Mutating a nanobody against a mycobacterial acetyltransferase

Our starting design is a 124-residue nanobody directed at a Gcn5-related N-acetyltransferase from Mycobacterium. The structures here are computer models, so every effect on binding is a prediction too.

Target: MAGLIAAGRAWARFEHGQVIFKAEVGSQSPAVGQIQGVWVHPEWRGIGLGTAGTATLAAVIVGSGRIASLYVNSFNTVARAAYARVGFKEIGTFATVLLD

Starting nanobody: QVQLVESGGGLVQAGGSLRLSCAASRRLTDDSAYAWFRQAPGKEREFVAKIRWIDGGTTYGDSVKGRFTISRDKGKNTVYLQMDSLKPEDTAVYYCAAADIDFWNSPFGFEIYWGQGTQVTVSS

Modelled complex:
């Protein structure tokens, strides 16, 4: 059975009792929601679920009136490219800001 | 809504082969992926294999690597699992699953679909 849980700052997608995607929303400042702790179950990795879940959570944060931010390692070029396609703007060594 | 229909299960003697099929009711996005899982009675569901739709990239579970092959036919919207050198411990219900990227209609930007399963029984 597929499931979706959003509880406070945590977001998790279940499939048949197993968490396959999770992330958390923290605060970097009063106006910024920081996406952190993004995790995809190893069996589901390599097919874009982490990026899709992160992008969707960013849209929720922006829709609530906050700026969405996240960190990505500079060597993770696949993730950086995917976040750029969603609309994140890199600031120095940290990605930030989906502007709508 | 997408329906996945598995077929090709059955009874086979150890050392034999079976080919499972999983047909999707409509084409998923190019960013989709298909997977096979299995569950034996009293056991947790176990990952078997997955394939990325666009480039055919594959990953296998350790217990089946070298014996099972996942493939796809884009023209038929179908994924296959070729199972060779079958053992009694391969006996299980086999489930097809698909992950589709859907930013507009899914709360996580993706959706997971599951088939109802097909029984594979390997006798000694």
């Amino acid at each position: 059975m597929a499931g979706l849980i959003a509880a406070g700052r945590a977001w998790a997608r279940f499939e048949h009792g197993q968490v396959i995607f999770k992330a958390e929303v923290g605060s970097q400042s009063p106006a910024v929601g920081q996406i952190q702790g993004v995790w995809v179950h190893p069996e589901w990795r390599g097919i874009g679920l982490g990026t899709a879940g992160t992008a969707t959570l960013a849209a929720v944060i922006v829709g609530s009136g906050r700026i969405a931010s996240l960190y990505v390692n500079s060597f993770n070029t696949v993730a950086r490219a995917a976040y750029a396609r969603v609309g994140f703007k890199e600031i120095g060594t940290f990605a930030t800001v989906l502007l709508d | 809504q997408v329906q996945l229909v598995e077929s090709g299960g059955g009874l086979v003697q150890a050392g034999g082969s079976l080919r499972l099929s999983c047909a999707a009711s409509r084409r998923l996005t190019d960013d989709s992926a298909y997977a096979w899982f299995r569950q034996a009675p009293g056991k947790e569901r176990e990952f078997v294999a997955k394939i990325r739709w666009i480039d055919g990239g594959t990953t296998y579970g350790d217990s089946v690597k070298g014996r099972f092959t996942i493939s796809r036919d884009k023209g038929k919207n179908t994924v296959y699992l070729q199972m060779d050198s079958l053992k009694p411990e391969d006996t299980a219900v086999y489930y097809c699953a698909a992950a589709d990227i859907d930013f507009w209609n899914s709360p996580f930007g993706f959706e997971i679909y599951w088939g109802q399963g097909t029984q594979v029984t390997v006798s000694s």

Numbering runs sequentially along each chain, without an antibody scheme. The binder's CDR3 loop lies across the target's Arg13, Leu49, Ala52 and Thr56, while its framework meets the target's His16, Glu43 and Trp44. Each round mutates the binder and is judged against the incumbent, the best design so far.

Q: Do Pro107→Leu and Glu111→Gln, both in CDR3, damage the interface?

A: Yes, predicted binding suffers, and the variant cannot be placed reliably. Pro107 only grazes the target's Trp11 and Thr56, while Glu111 forms a salt bridge with target Arg13. Glutamine lacks the charge for that bridge and leucine may loosen the loop, so either could be responsible.

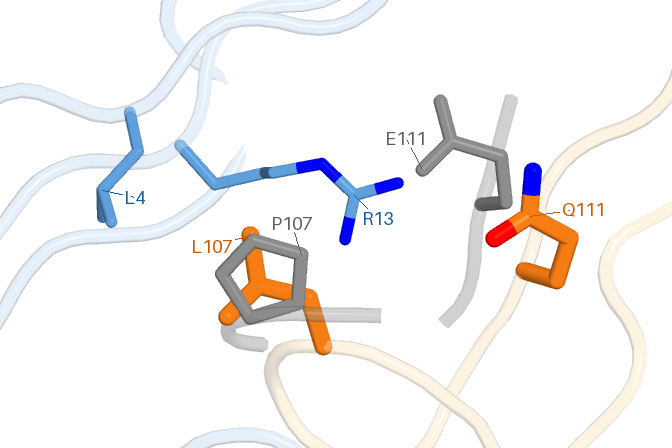
Pro107→Leu and Glu111→Gln near target Leu4 and Arg13, with old side chains gray, new ones orange and target residues blue. Only one of the repeated predictions is pictured each time, with dashes for its possible hydrogen bonds; the text follows the consensus of the predictions, so the two can differ.

Q: Does Phe110→Leu give a stronger binder than the incumbent, or a weaker one?

A: A far weaker one, by prediction. In CDR3, Phe110 rests against the target's Arg13, Ile20 and Leu49. With leucine no dependable pose emerges, perhaps because a smaller, branched side chain cannot replace the flat ring.

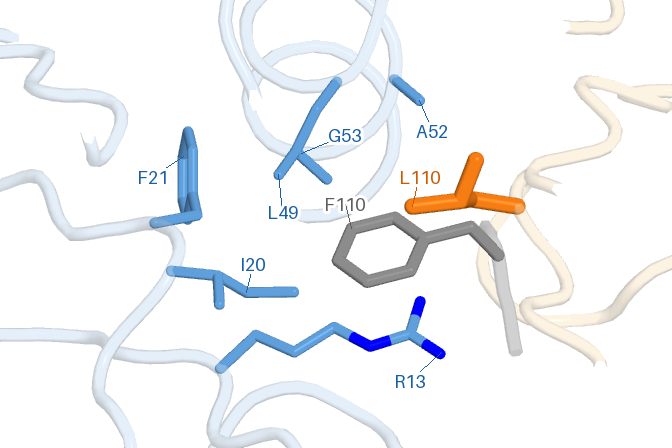
Phe110→Leu among target Arg13, Ile20, Phe21 and Leu49.

Q: Do Phe110→Trp and Glu111→Tyr reduce the binder's hold?

A: Yes, the modeled hold is greatly reduced, and its geometry is uncertain. Tryptophan may crowd the space beside target Ile20 and Leu49, and tyrosine gives up the charge pairing with target Arg13. The starting design stays.

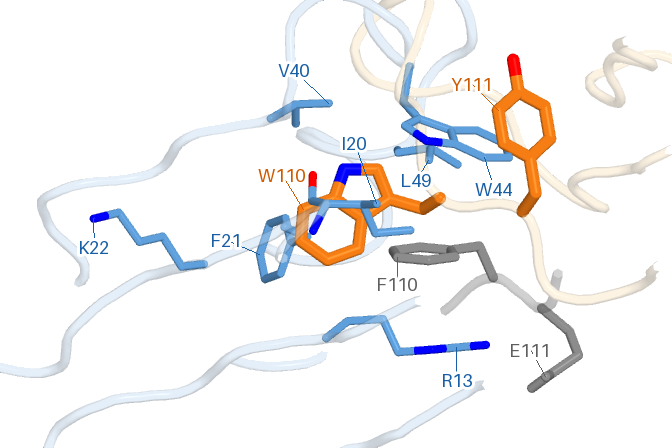
Phe110→Trp and Glu111→Tyr laid onto the earlier pose, near target Arg13, Ile20, Trp44 and Leu49.

Q: Do Ala99→Val and Phe103→Tyr, both in CDR3, make the association less stable?

A: No, it is predicted to become more stable. Ala99 hardly reaches the target, whereas valine packs against target Trp44 and Ile47. Phe103 meets target Ala52, and tyrosine adds target Ala55 and Val86. Both seem to cover nonpolar surface better, though we cannot divide the credit. The pair enters the incumbent.

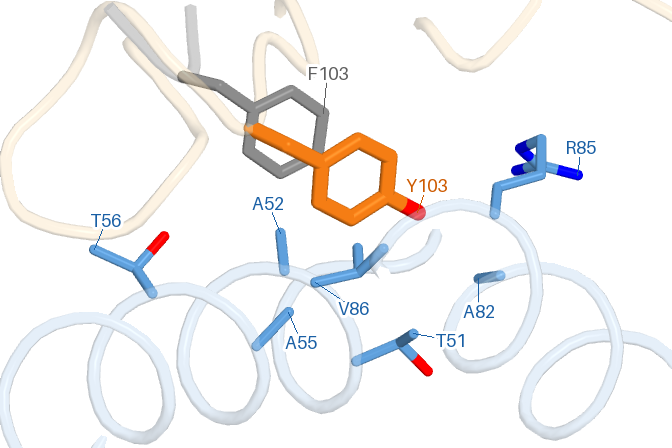
Phe103→Tyr beside target Ala52, Ala55 and Val86.

Q: Would Trp104→Glu and Phe110→Leu be worth keeping?

A: No, computed binding declines. CDR3 position 104 has no lasting contact with either side chain. Leu110 keeps target Leu49 and gains target Ala52, but lets go of target Arg13. Nearby, the binder's Phe108 loses a backbone hydrogen bond to target Gly53, suggesting the loop sits less well.

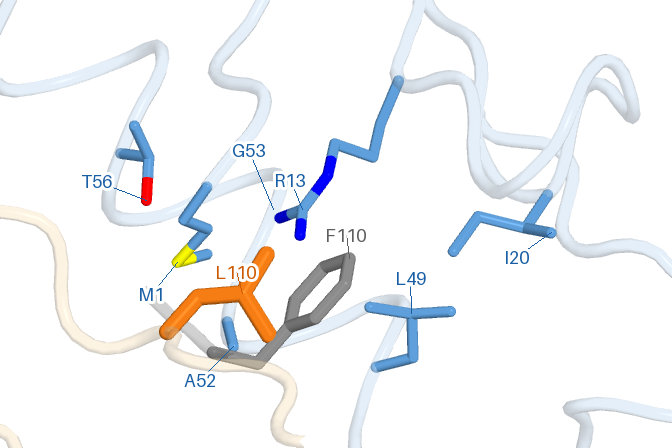
Phe110→Leu near target Arg13, Leu49, Ala52 and Gly53.

Q: Is the interface harmed by Gly109→Thr and Glu111→Met in CDR3?

A: Yes, binding likely suffers in the model. The backbone of Gly109 hydrogen-bonds to target Thr56, but threonine loses that bond and touches target Met1 instead. Methionine drops the salt bridge to target Arg13 and finds no stable partner. Either polar loss could matter.

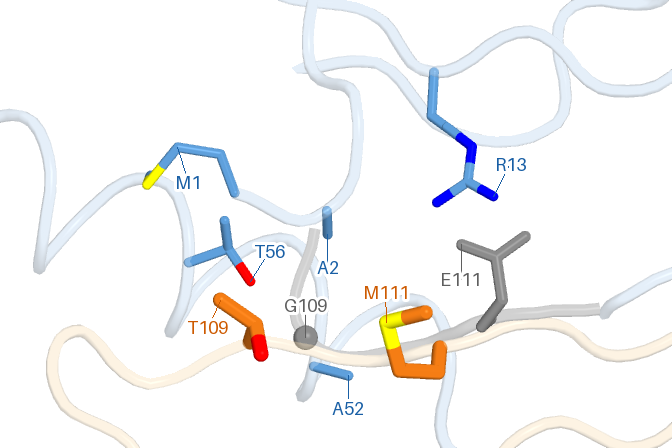
Gly109→Thr and Glu111→Met near target Met1, Arg13 and Thr56.

Q: Which better describes the Gly109→Ala variant, stronger or weaker?

A: Stronger, the prediction says. Alanine retains the backbone bond to target Thr56 and adds packing on target Ala52, so one methyl group appears to suit the space. The binder's Tyr103 gains a hydrogen bond to the backbone of that same alanine, while its Phe108 leaves target Ala12, Arg13 and Phe21 for Met1. Ala109 is carried forward.

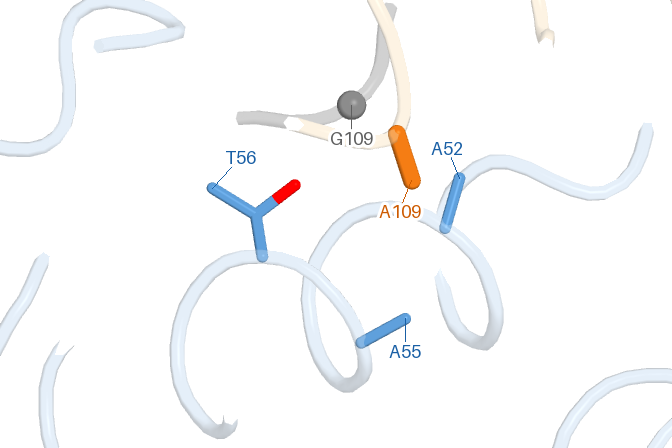
Gly109→Ala beside target Ala52, Ala55 and Thr56.

Q: Do Ile101→Leu and Ile112→Leu, at opposite ends of CDR3, loosen the hold?

A: Yes, the predicted hold is much looser, with no trustworthy pose. Ile101 lies on the target's Gly48 and Ala52, and Ile112 on its Glu15 and Trp44. Leucine is equally large but branches farther from the backbone, so shape probably matters in at least one place.

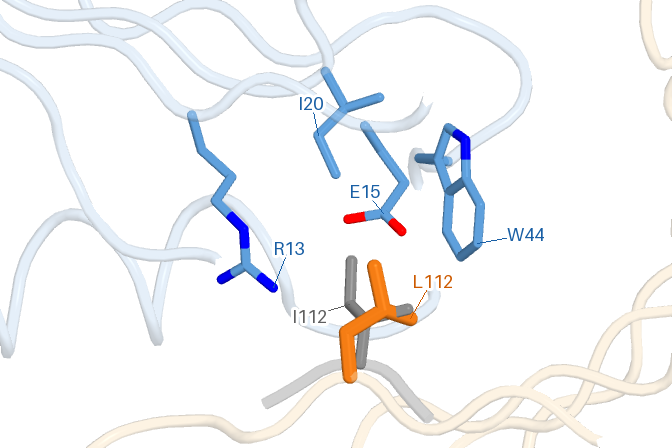
Ile112→Leu near target Arg13, Glu15, Ile20 and Trp44.

Q: Do Ala109→Ser and Phe110→Gln destabilize the association?

A: Yes, severely by prediction, and the model cannot settle on a placement. Ala109 sits on target Ala52, and Phe110 now spans target Arg13, Leu49, Ala52 and Gly53. Burying polar groups on this largely nonpolar patch probably costs their bonds to water with little return.

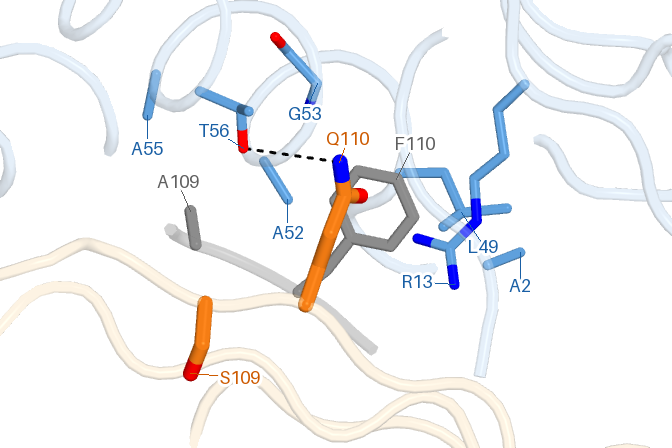
Phe110→Gln and Ala109→Ser near target Arg13, Leu49, Ala52 and Thr56.

Q: If we adopt Val99→Ser and Phe110→Tyr, are they worth keeping?

A: No, expected binding falls sharply and the pose is unresolved. Serine offers target Trp44 less nonpolar surface than valine does. Tyrosine keeps the ring that lies by target Leu49, but its hydroxyl may lack room or a partner. The two effects cannot be separated.

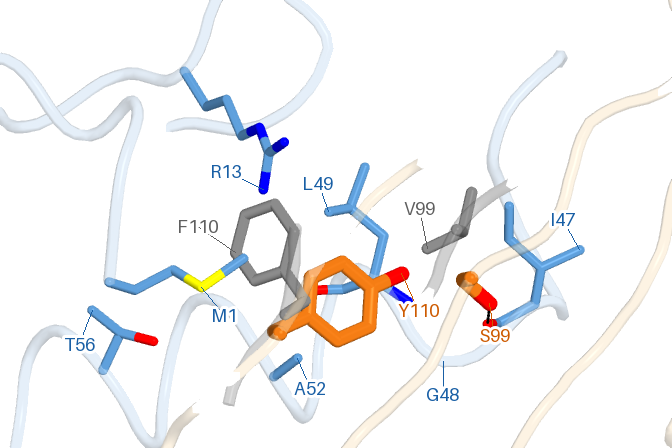
Phe110→Tyr and Val99→Ser near target Arg13, Ile47, Leu49 and Ala52.

Q: Do Val99→Ala and Trp104→Val damage the interface?

A: Yes, predicted binding suffers badly. Alanine gives up target Trp44 and only brushes target Ile47 and Leu49. Trp104, which by now leans on target Arg85, becomes a valine with no persistent contact. The result fits a useful role for Val99 without isolating it.

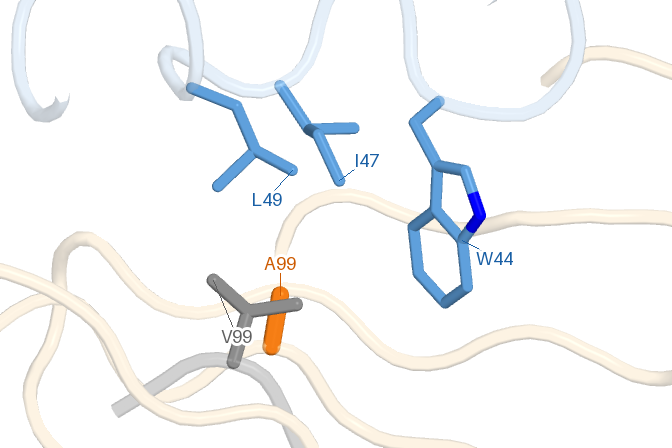
Val99→Ala beside target Trp44, Ile47 and Leu49.

Q: With Lys50→Leu in CDR2 and Trp104→Tyr, is the binder stronger or weaker?

A: Much weaker, as modeled. Lys50 hydrogen-bonds to the backbone of target Glu43 and Arg45, while leucine keeps only its packing on target Ile47. Tyr104 loses target Arg85, and the binder's Arg52 loses its bond to the backbone of target Gly46.

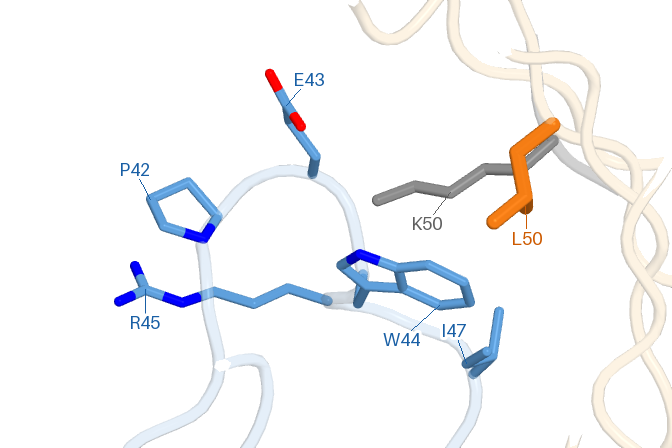
Lys50→Leu near target Glu43, Arg45 and Ile47.

Q: Does Lys50→Leu by itself reduce the hold?

A: Yes, the computed hold is greatly reduced, so this mutation suffices. Again the packing on target Ile47 survives and both backbone bonds vanish. The salt bridge from binder Glu111 to target Arg13 also goes. The target's backbone carbonyls here appear to need a donor, which leucine's side chain lacks.

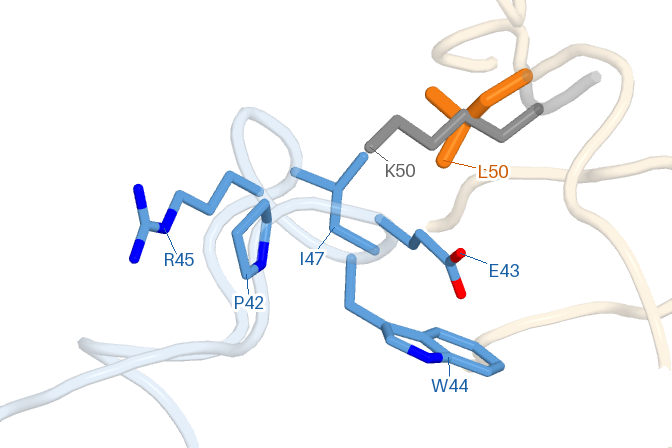
Lys50→Leu beside target Pro42, Glu43, Trp44, Arg45 and Ile47.

Q: Does Tyr103→Ser make the association less stable?

A: Yes, far less stable in the prediction. Tyrosine covers the target's Thr51, Ala52, Ala55, Ala82 and Val86 and bonds to the backbone of Ala52. Serine holds none of these, and the bridge to target Arg13 is lost too. A hydroxyl seems of little use without the ring that carries it to the surface.

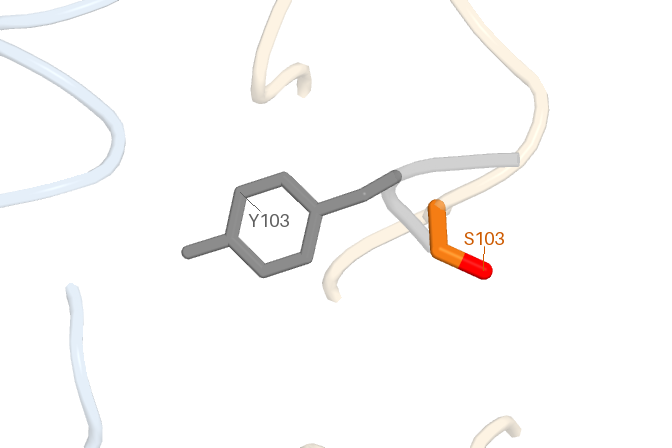
Tyr103→Ser with the old binder laid onto the new pose, where no target residue is close enough to draw.

Q: Would Trp104→Thr and Phe108→Asn be worth adopting?

A: Yes, predicted binding improves. Threonine gives up target Arg85, and asparagine trades packing on target Met1 for glancing contact with target Gly3 and Thr56. These local contacts do not explain the gain. Elsewhere, binder Lys50 adds a bond to the backbone of target Pro42 and binder Phe110 reaches target Leu4, so the nanobody may seat better. Both mutations join the incumbent.

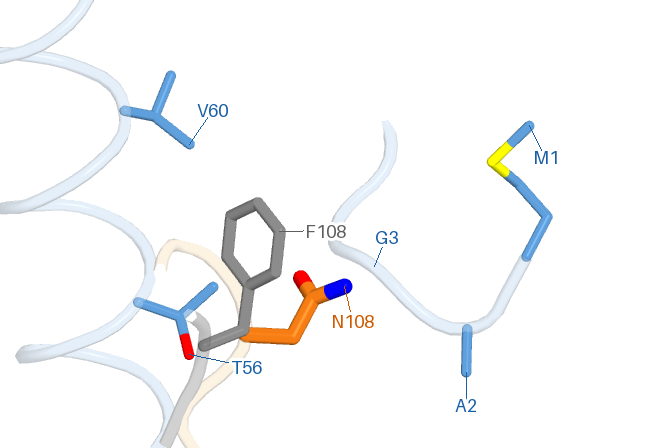
Phe108→Asn near target Met1, Gly3 and Thr56.

Q: Do Ile101→Tyr and Ala109→Gly harm the interface?

A: Yes, modeled binding suffers greatly. Tyr101 keeps isoleucine's partners and adds bonds to the backbone of target Ile47 and Leu49, but Gly109 loses target Ala52. Binder Tyr103 also loses target Thr51 and its bond to Ala52, and binder Lys50 its bond to target Pro42. The new bonds may come at the price of a poorer overall fit.

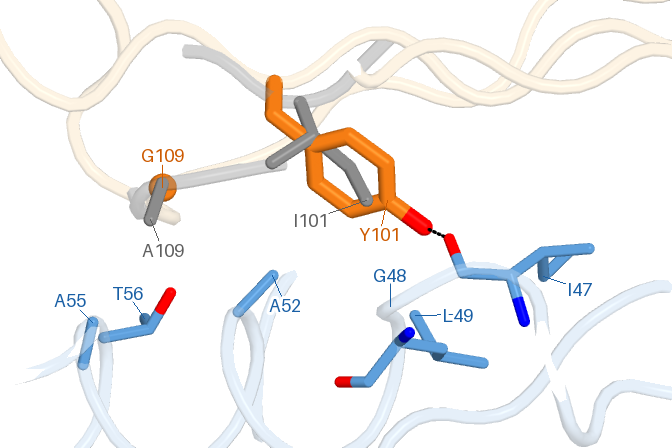
Ile101→Tyr and Ala109→Gly near target Ile47, Leu49, Ala52 and Thr56.

The best design overall carries Ala99→Val, Phe103→Tyr, Trp104→Thr, Phe108→Asn and Gly109→Ala. It is predicted to bind far better than the start, with a confidently modeled interface.

Final nanobody: QVQLVESGGGLVQAGGSLRLSCAASRRLTDDSAYAWFRQAPGKEREFVAKIRWIDGGTTYGDSVKGRFTISRDKGKNTVYLQMDSLKPEDTAVYYCAAVDIDYTNSPNAFEIYWGQGTQVTVSS

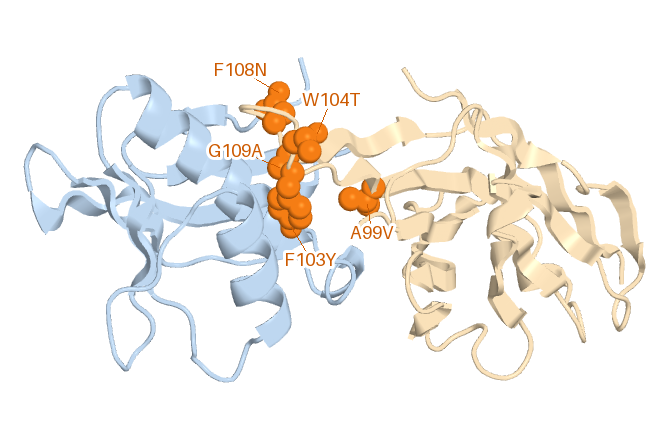
The final complex, with the target pale blue, the binder pale orange and side chains that differ from the start as orange spheres.

What does this target want? Around its Ala52, the predictions favor close packing from a tyrosine at binder position 103, a small alanine at 109 and a phenylalanine at 110, which also reaches target Arg13 and Leu49. They favor lysine at 50 to bond with the target's backbone at Pro42, Glu43 and Arg45. With less certainty, since these positions change only in pairs, they favor glutamate at 111 opposite target Arg13 and beta-branched nonpolar residues at 99, 101 and 112. The binder's framework residues Phe37, Arg45 and Trp114 complete the interface at target His16 and Trp44.

Positions 104 and 108 can do without aromatic rings, at least as threonine and asparagine together. The predictions argue against replacing Phe110, shrinking Tyr103, putting a nonpolar residue at 50 or removing the charge at 111.